Side-chain replacements in a minibinder against a START-like domain

A tryptophan on a strand of the target, a START-like domain-containing protein from Bacteroidota, lay among other aromatic residues in a site rich in acidic side chains. A 67-residue minibinder was modelled against this site. Every structure and every effect on binding described here was predicted by computer, and none was measured.

Target sequence: MDRKKFKVEFLFRASPKIVYSFLSTPDNLTRWFCDDCNLVDGQFSFDWEGNEEIAFLLESQEDSYLRLQWEDFPDEYLEYKMSRSEVTAETILEITAFCDEDEVEEEKDFWATQMESLRRAMGG

Starting binder sequence: MKVYELVKSIVEKDGITRVRLEYVFVRDDGSTSTADATIIGPFSDSERKFLRYLYMRSKRIKRRLNQ

Backbone model:
């Protein structure tokens, strides 16, 4: 199955700085993403009930941009890009990710549920 | 016989979370069959985290089974 790059966008009341911190720091990631998290030398270790997953932090720009790569998917990436709307003052989070060609809608739904968890963790 | 429980989709709409599961049965002779199920929230924060992990793992397993 071919891997397809797709993008989804979400709006948050939290500032880009806060959104960035909830996507990039272990203490904040454990509030919504995983049970335990460590970041050492550009390597994230995430844990769910004793099950570990590794991702590499490929590139980042504070409060603006993160690019990650799951260890098990070395030919693709996960990218978070943050900007602020001049009109509404909301943070726009653009997510770029990959999935199987026939699973794009399921994957977008999955991201929407994840972003609701993130929104709740940030207080709305 | 091996049984794989795969999370196929997670959808939240109108405050209701629906999780679709696919069970894949792999028999000793290599033949397979499937069954589907749906579970409906609410889910705790801990359950949501684990479902997230299961969804991600399920995509890895599905790719392996389709090789």
């Amino acid at each position: 199955m071919d891997r397809k790059k797709f993008k989804v966008e979400f709006l948050f009341r939290a500032s880009p700085k806060i959104v960035y911190s909830f996507l990039s720091t272990p203490d904040n990631l454990t509030r919504w993403f995983c049970d335990d998290c460590n970041l050492v030398d550009g390597q994230f270790s995430f844990d769910w009930e004793g099950n570990e997953e590794i991702a590499f932090l490929l590139e980042s720009q504070e409060d603006s941009y993160l690019r990650l790569q799951w260890e098990d998917f070395p030919d693709e990436y996960l990218e978070y890009k943050m900007s602020r709307s001049e009109v509404t003052a909301e943070t726009i989070l653009e997510i770029t990710a990959f999935c199987d060609e026939d699973e794009v809608e399921e994957e977008k739904d999955f991201w929407a549920t994840q972003m609701e968890s993130l929104r709740r963790a940030m207080g709305g | 016989m091996k049984v794989y429980e795969l999370v196929k989709s997670i959808v939240e709409k109108d405050g209701i979370t629906r999780v679709r599961l696919e069970y894949v049965f792999v028999r000793d002779d290599g033949s397979t069959s499937t069954a589907d199920a749906t579970i409906i929230g609410p889910f705790s924060d801990s359950e949501r985290k684990f479902l997230r992990y299961l969804y991600m793992r399920s995509k890895r397993i599905k790719r392996r089974l389709n090789q």

The binder's helix faced target Phe33, Trp48, Trp70 and Phe110 and the surrounding carboxylates, while its first strand ran beside the target helix bearing Thr113. Each variant was made from, and compared with, the best design so far, called the template.

The variant p.Lys49Tyr + p.Phe50Trp + p.Tyr53His was predicted to destabilize the complex severely. In the template helix, Lys49 had hydrogen-bonded to the backbone of target Thr30 and Cys34, Phe50 had rested against target Glu49, and Tyr53 had covered target Trp48, Asn51 and Glu53. The variant could not be placed reliably, and no single replacement could be blamed.

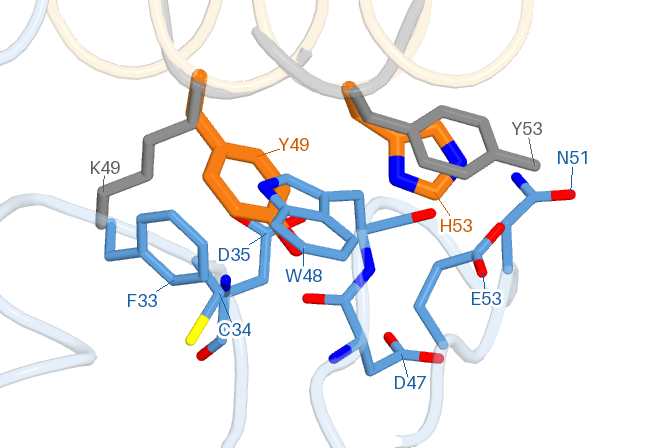
Binder p.Lys49Tyr and p.Tyr53His laid onto the template pose near target Cys34, Trp48 and Glu53, with old side chains gray, new ones orange and target residues blue. Here and below, any dashes link polar atoms that lie close in one sampled model; the discussion ignores those that don't recur across predictions.

With p.Arg48Phe + p.Phe50Asp + p.Arg63Pro, the result was a predicted loss. Binder Phe48 met target Thr113 and removed a positive charge near target Arg120. However, binder Asp50 brought a negative charge close to target Asp35 and Glu49, and binder Pro63 gave up a salt bridge to target Asp100. The new repulsion and proline's poor fit in helices may have outweighed any relief.

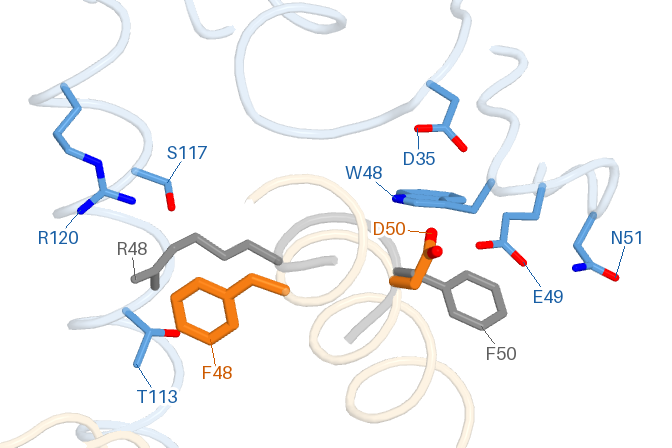
Binder p.Phe50Asp and p.Arg48Phe with target Asp35, Glu49, Thr113 and Arg120.

The helix replacement p.Tyr55Val was predicted to destabilize the complex. Binder Tyr55 had lain against target Glu107 and Phe110 and hydrogen-bonded to the glutamate. Valine, short and without a hydroxyl, kept only the contact with target Phe110.

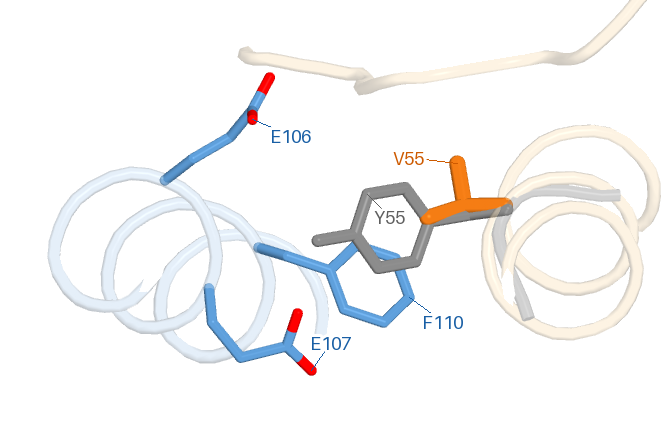
Binder p.Tyr55Val with target Glu106, Glu107 and Phe110.

At the same position, p.Tyr55Asn gave a large predicted loss. Its placement on the target was too uncertain for contacts to be read. Asparagine can donate hydrogen bonds, but it probably lacked the reach and broad face with which tyrosine spanned target Glu107 and Phe110.

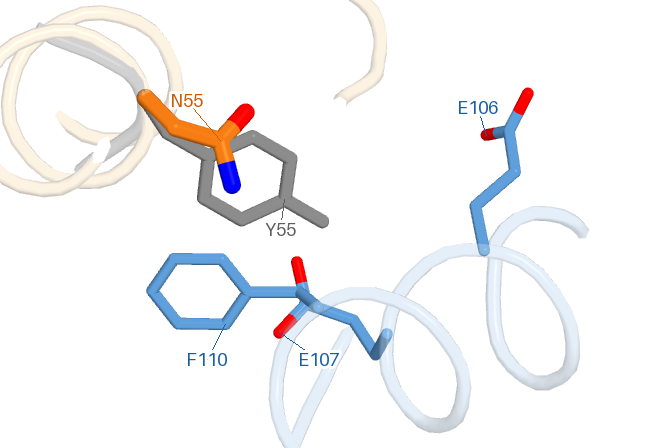
Binder p.Tyr55Asn beside target Glu106, Glu107 and Phe110.

The replacement p.Tyr55Leu was predicted to destabilize the complex greatly. Again no dependable arrangement emerged. Taken with valine, leucine suggested that hydrophobicity alone could not stand in for tyrosine, although the contacts did not explain why valine fared less badly.

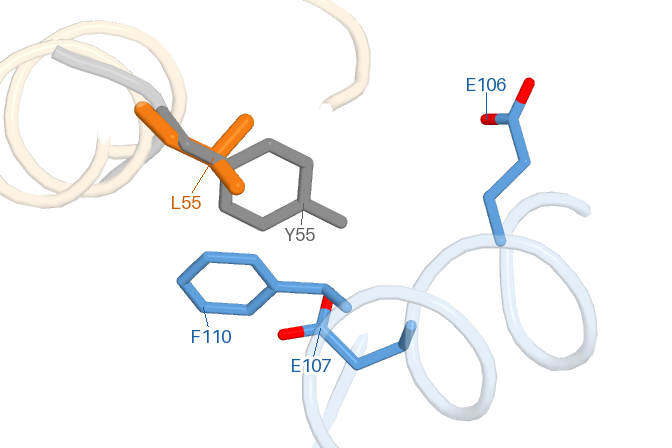
Binder p.Tyr55Leu near target Glu106, Glu107 and Phe110.

Nearby on the helix, p.Tyr53Lys produced a large predicted loss. A lysine might in principle have paired with target Glu53, but the variant found no trustworthy position. A flexible, charged chain was presumably a poor substitute for the flat ring against target Trp48 and Asn51.

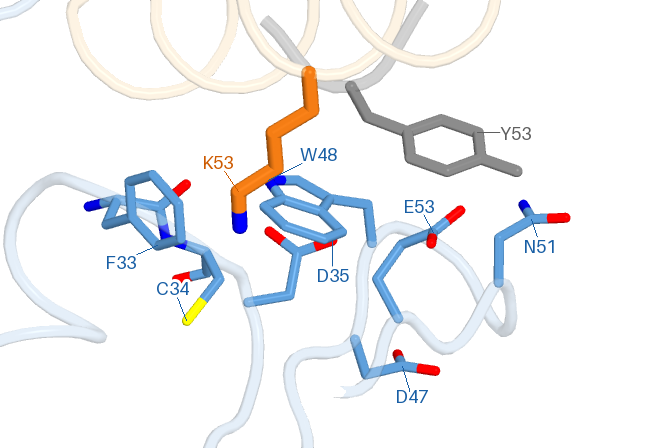
Binder p.Tyr53Lys laid onto the template pose near target Trp48, Asn51 and Glu53.

The replacement p.Ser46Lys was predicted to stabilize the complex. Near the start of the binder helix, serine had only grazed target Glu49, whereas lysine formed salt bridges to target Asp35 and Glu49. Binder Lys49 also paired with target Asp35. Matching this acidic patch apparently outweighed losses elsewhere, including the bridge from binder Glu12 to target Arg120. This variant became the template.

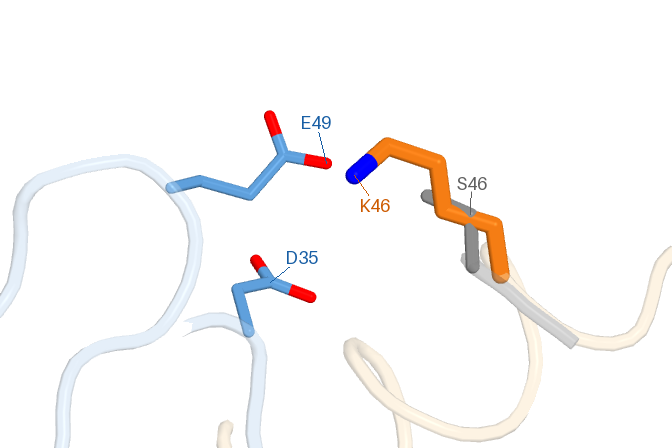
Binder p.Ser46Lys with target Asp35 and Glu49.

Combining p.Phe50Tyr + p.Arg52Glu + p.Lys62Glu led to a large predicted loss. Binder Glu52 lacked the hydrogen bonds that arginine had made to target Gln114, Ser117 and the Trp32 backbone. At binder position 62, a salt bridge to target Glu103 became a meeting of like charges, and binder Tyr50 lost the contact with target Trp48. Added negative charge plausibly suited this acidic site poorly, but the effects were not separated.

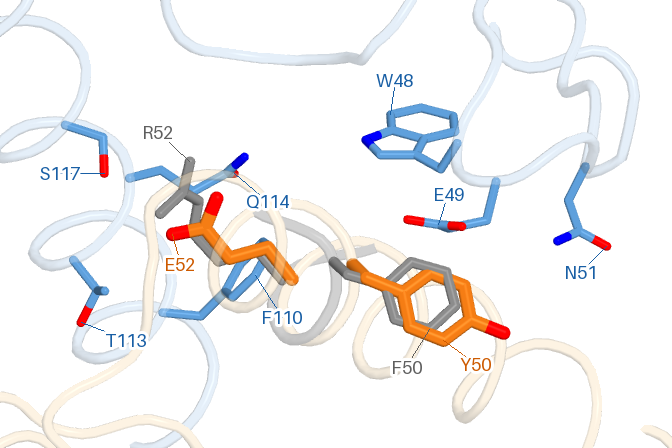
Binder p.Arg52Glu and p.Phe50Tyr with target Trp48, Glu49, Gln114 and Ser117.

In the first strand, p.Ile10Val was predicted to destabilize the complex. Binder Ile10 had leaned on target Thr113, which valine, one carbon smaller, scarcely reached. The salt bridge from binder Glu12 to target Arg120 returned, but seemingly did not make up for the looser fit.

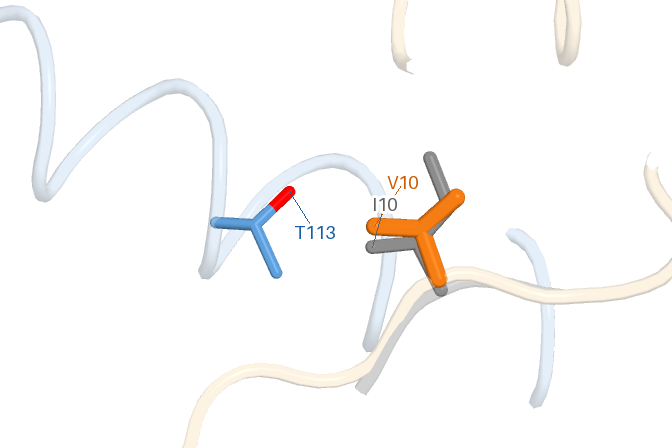
Binder p.Ile10Val with target Thr113.

For p.Met56Val, the prediction was a large loss. Binder Met56 had extended from the helix to target Phe33, Trp48 and Phe110, while valine reached only Phe110. The binder strand also lost contact with target Thr113. A short, beta-branched side chain probably left the aromatic cluster underfilled.

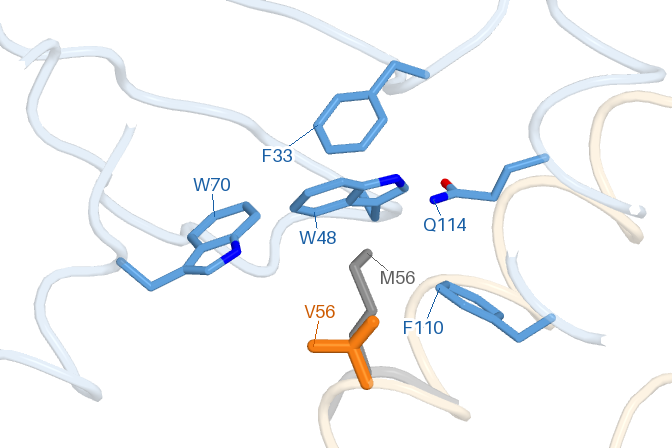
Binder p.Met56Val with target Phe33, Trp48, Trp70 and Phe110.

The variant p.Asp45Glu + p.Arg52Thr + p.Met56Phe brought a predicted gain. Binder Phe56 kept methionine's aromatic partners and added target Trp70. Binder Thr52 surrendered hydrogen bonds to target Trp32 and Ser117, but still touched target Phe110 and bonded to Gln114. Binder position 45 remained peripheral, while the backbone of binder Ile10 and Glu12 gained hydrogen bonds to target Thr113. Better filling of the aromatic cluster was a reasonable explanation, though no replacement was tested alone. All three passed into the template.

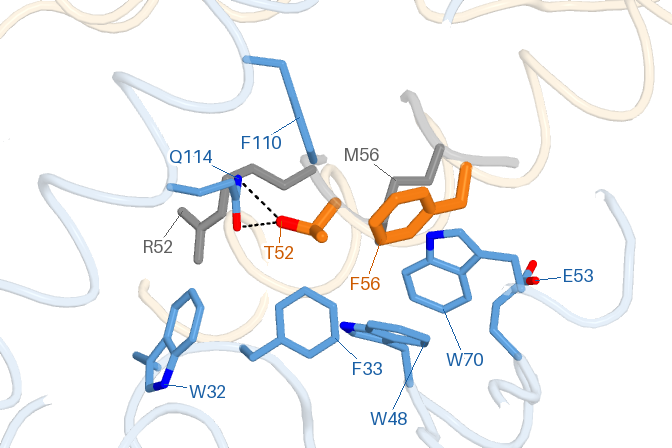
Binder p.Arg52Thr and p.Met56Phe with target Phe33, Trp48, Trp70, Phe110 and Gln114.

Together, p.Thr52Gly + p.Tyr55Phe + p.Phe56Leu were predicted to destabilize the complex. Binder Gly52 lost the hydrogen bond to target Gln114, and binder Phe55 kept its ring contacts but could not bond to target Glu107. Binder Leu56 touched the same aromatic residues as phenylalanine. The missing hydrogen bonds, including those from the strand to target Thr113, may have contributed, as may glycine's tendency to loosen helices.

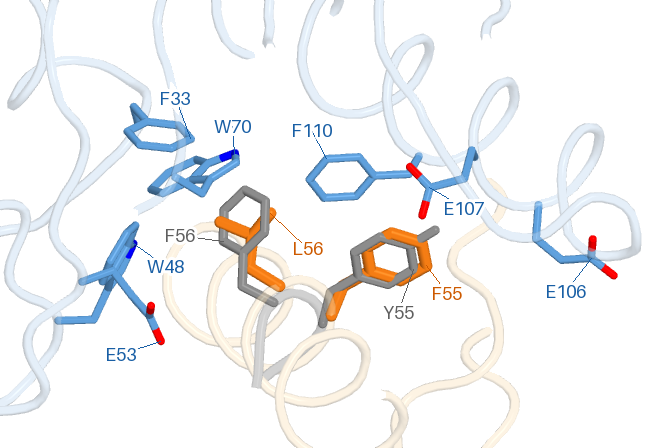
Binder p.Phe56Leu and p.Tyr55Phe with target Trp48, Trp70, Glu107 and Phe110.

In the second strand, p.Arg27Phe was predicted to stabilize the complex. Neither side chain made lasting contact with the target. Elsewhere, binder Thr52 gained contact with target Phe33, and binder Arg48 lost a hydrogen bond to the target Trp32 backbone. These shifts did not clearly explain the result, which may have been indirect. The variant became the template.

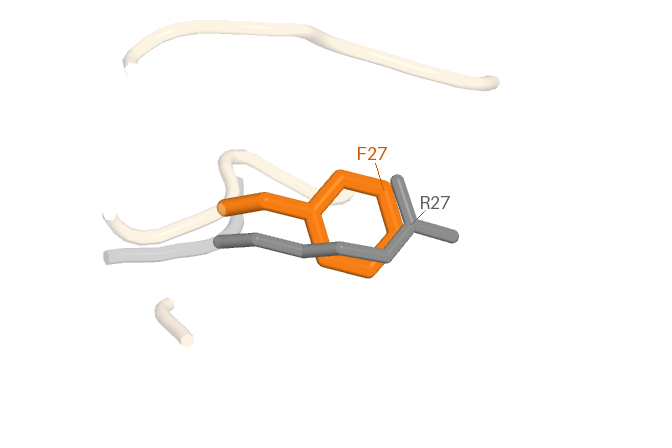
Binder p.Arg27Phe, with no target residue near enough to be drawn.

The combination p.Glu12His + p.Phe50Gln + p.Arg63His gave a predicted loss. Binder His12 stayed against target Thr113 but lacked the salt bridge to target Arg120. Binder Gln50 only brushed target Glu49, and binder His63 remained beside target Phe73 without arginine's hydrogen bond to the target Asp72 backbone. Each replacement gave something up, so the cost may have been shared.

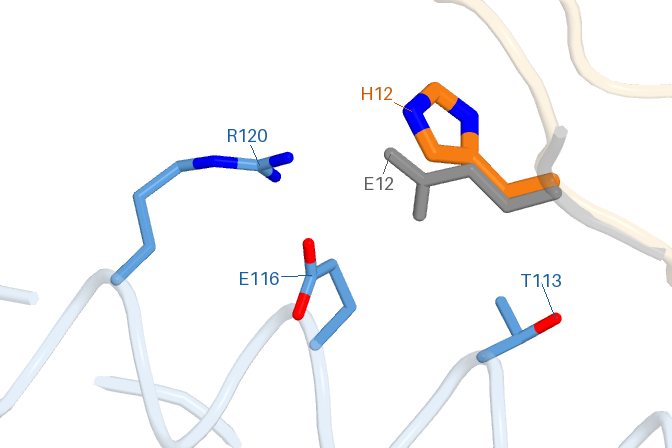
Binder p.Glu12His with target Thr113, Glu116 and Arg120.

Introducing p.Glu12Asp + p.Phe56Met + p.Arg63Pro was predicted to destabilize the complex. Binder Asp12 kept its negative charge but no longer bridged to target Arg120, suggesting that length mattered for this pairing. Binder Met56 fell short of target Trp70, and binder Pro63 could not donate a hydrogen bond to target Asp72. Any of these could have contributed.

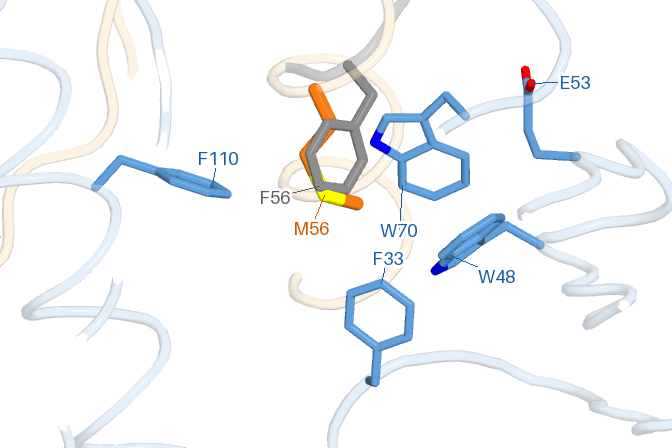
Binder p.Phe56Met with target Phe33, Trp48, Trp70 and Phe110.

The strand replacement p.Val11Ile left predicted stability essentially unchanged. Both side chains rested against target Asp109, and the extra carbon found no new partner. The template kept Val11.

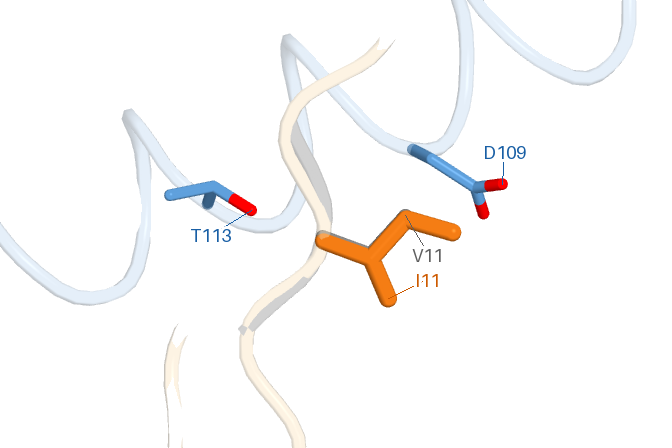
Binder p.Val11Ile with target Asp109 and Thr113.

With p.Tyr53Asn came a large predicted loss. Binder Asn53 still touched target Trp48 but no longer reached target Asn51 or Glu53, and binder Phe50 lost contact with target Glu49. Like the lysine variant and the combination containing histidine here, this suggested that the surface favored tyrosine's length and broad ring.

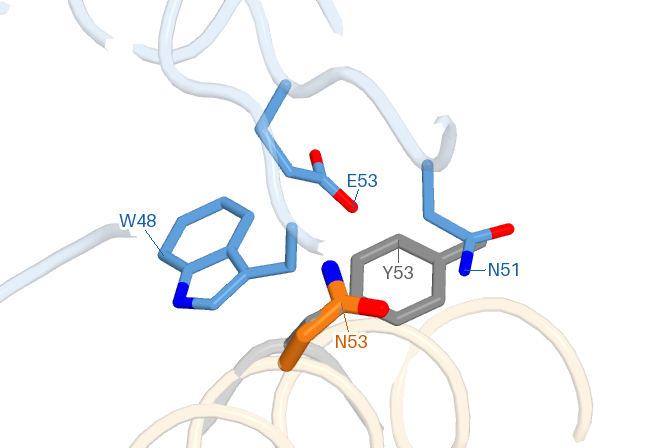
Binder p.Tyr53Asn with target Trp48, Asn51 and Glu53.

The best design overall carried p.Arg27Phe + p.Asp45Glu + p.Ser46Lys + p.Arg52Thr + p.Met56Phe. It represented a large predicted gain over the starting binder, and its interface was modelled with confidence.

Final binder sequence: MKVYELVKSIVEKDGITRVRLEYVFVFDDGSTSTADATIIGPFSEKERKFLTYLYFRSKRIKRRLNQ

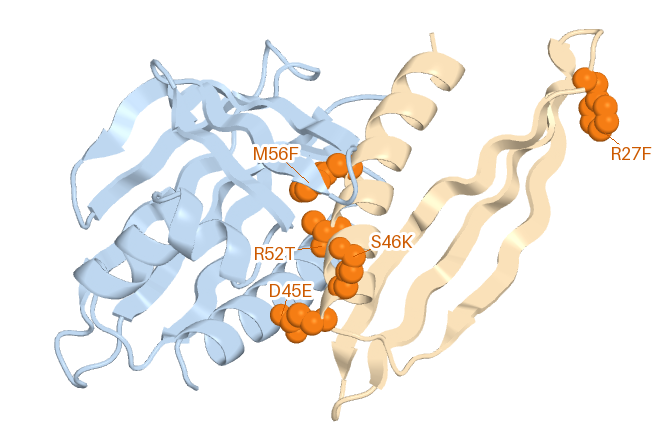
The whole final complex, with the target pale blue, the binder pale orange and side chains that differ from the start as orange spheres.

The predictions favored a binder helix with an aromatic center: Tyr53 across target Trp48, Asn51 and Glu53, Tyr55 against target Glu107 and Phe110, and a large hydrophobic residue such as Phe56 among target Phe33, Trp48, Trp70 and Phe110. Alongside that phenylalanine, binder Thr52 sufficed to hydrogen-bond to target Gln114. On the binder strand, isoleucine was preferred to valine at position 10, whereas position 11 accepted either. Binder Phe27 was favored for reasons the interface did not reveal.

Around this center, the predictions favored complementary charge, most directly binder Lys46 near target Asp35. The best design also kept Lys49 against the target backbone, Phe50 against target Glu49, Glu12 opposite target Arg120, and basic residues at positions 59, 60, 62 and 63 near target Asp72, Asp100 and Glu103, although none of these was tested alone. The predictions argued against small or aliphatic substitutes for either binder tyrosine and against valine at position 56. Less certainly, because the evidence came from combinations, they disfavored acidic residues at binder positions 50, 52 and 62, and glycine or proline in the helix.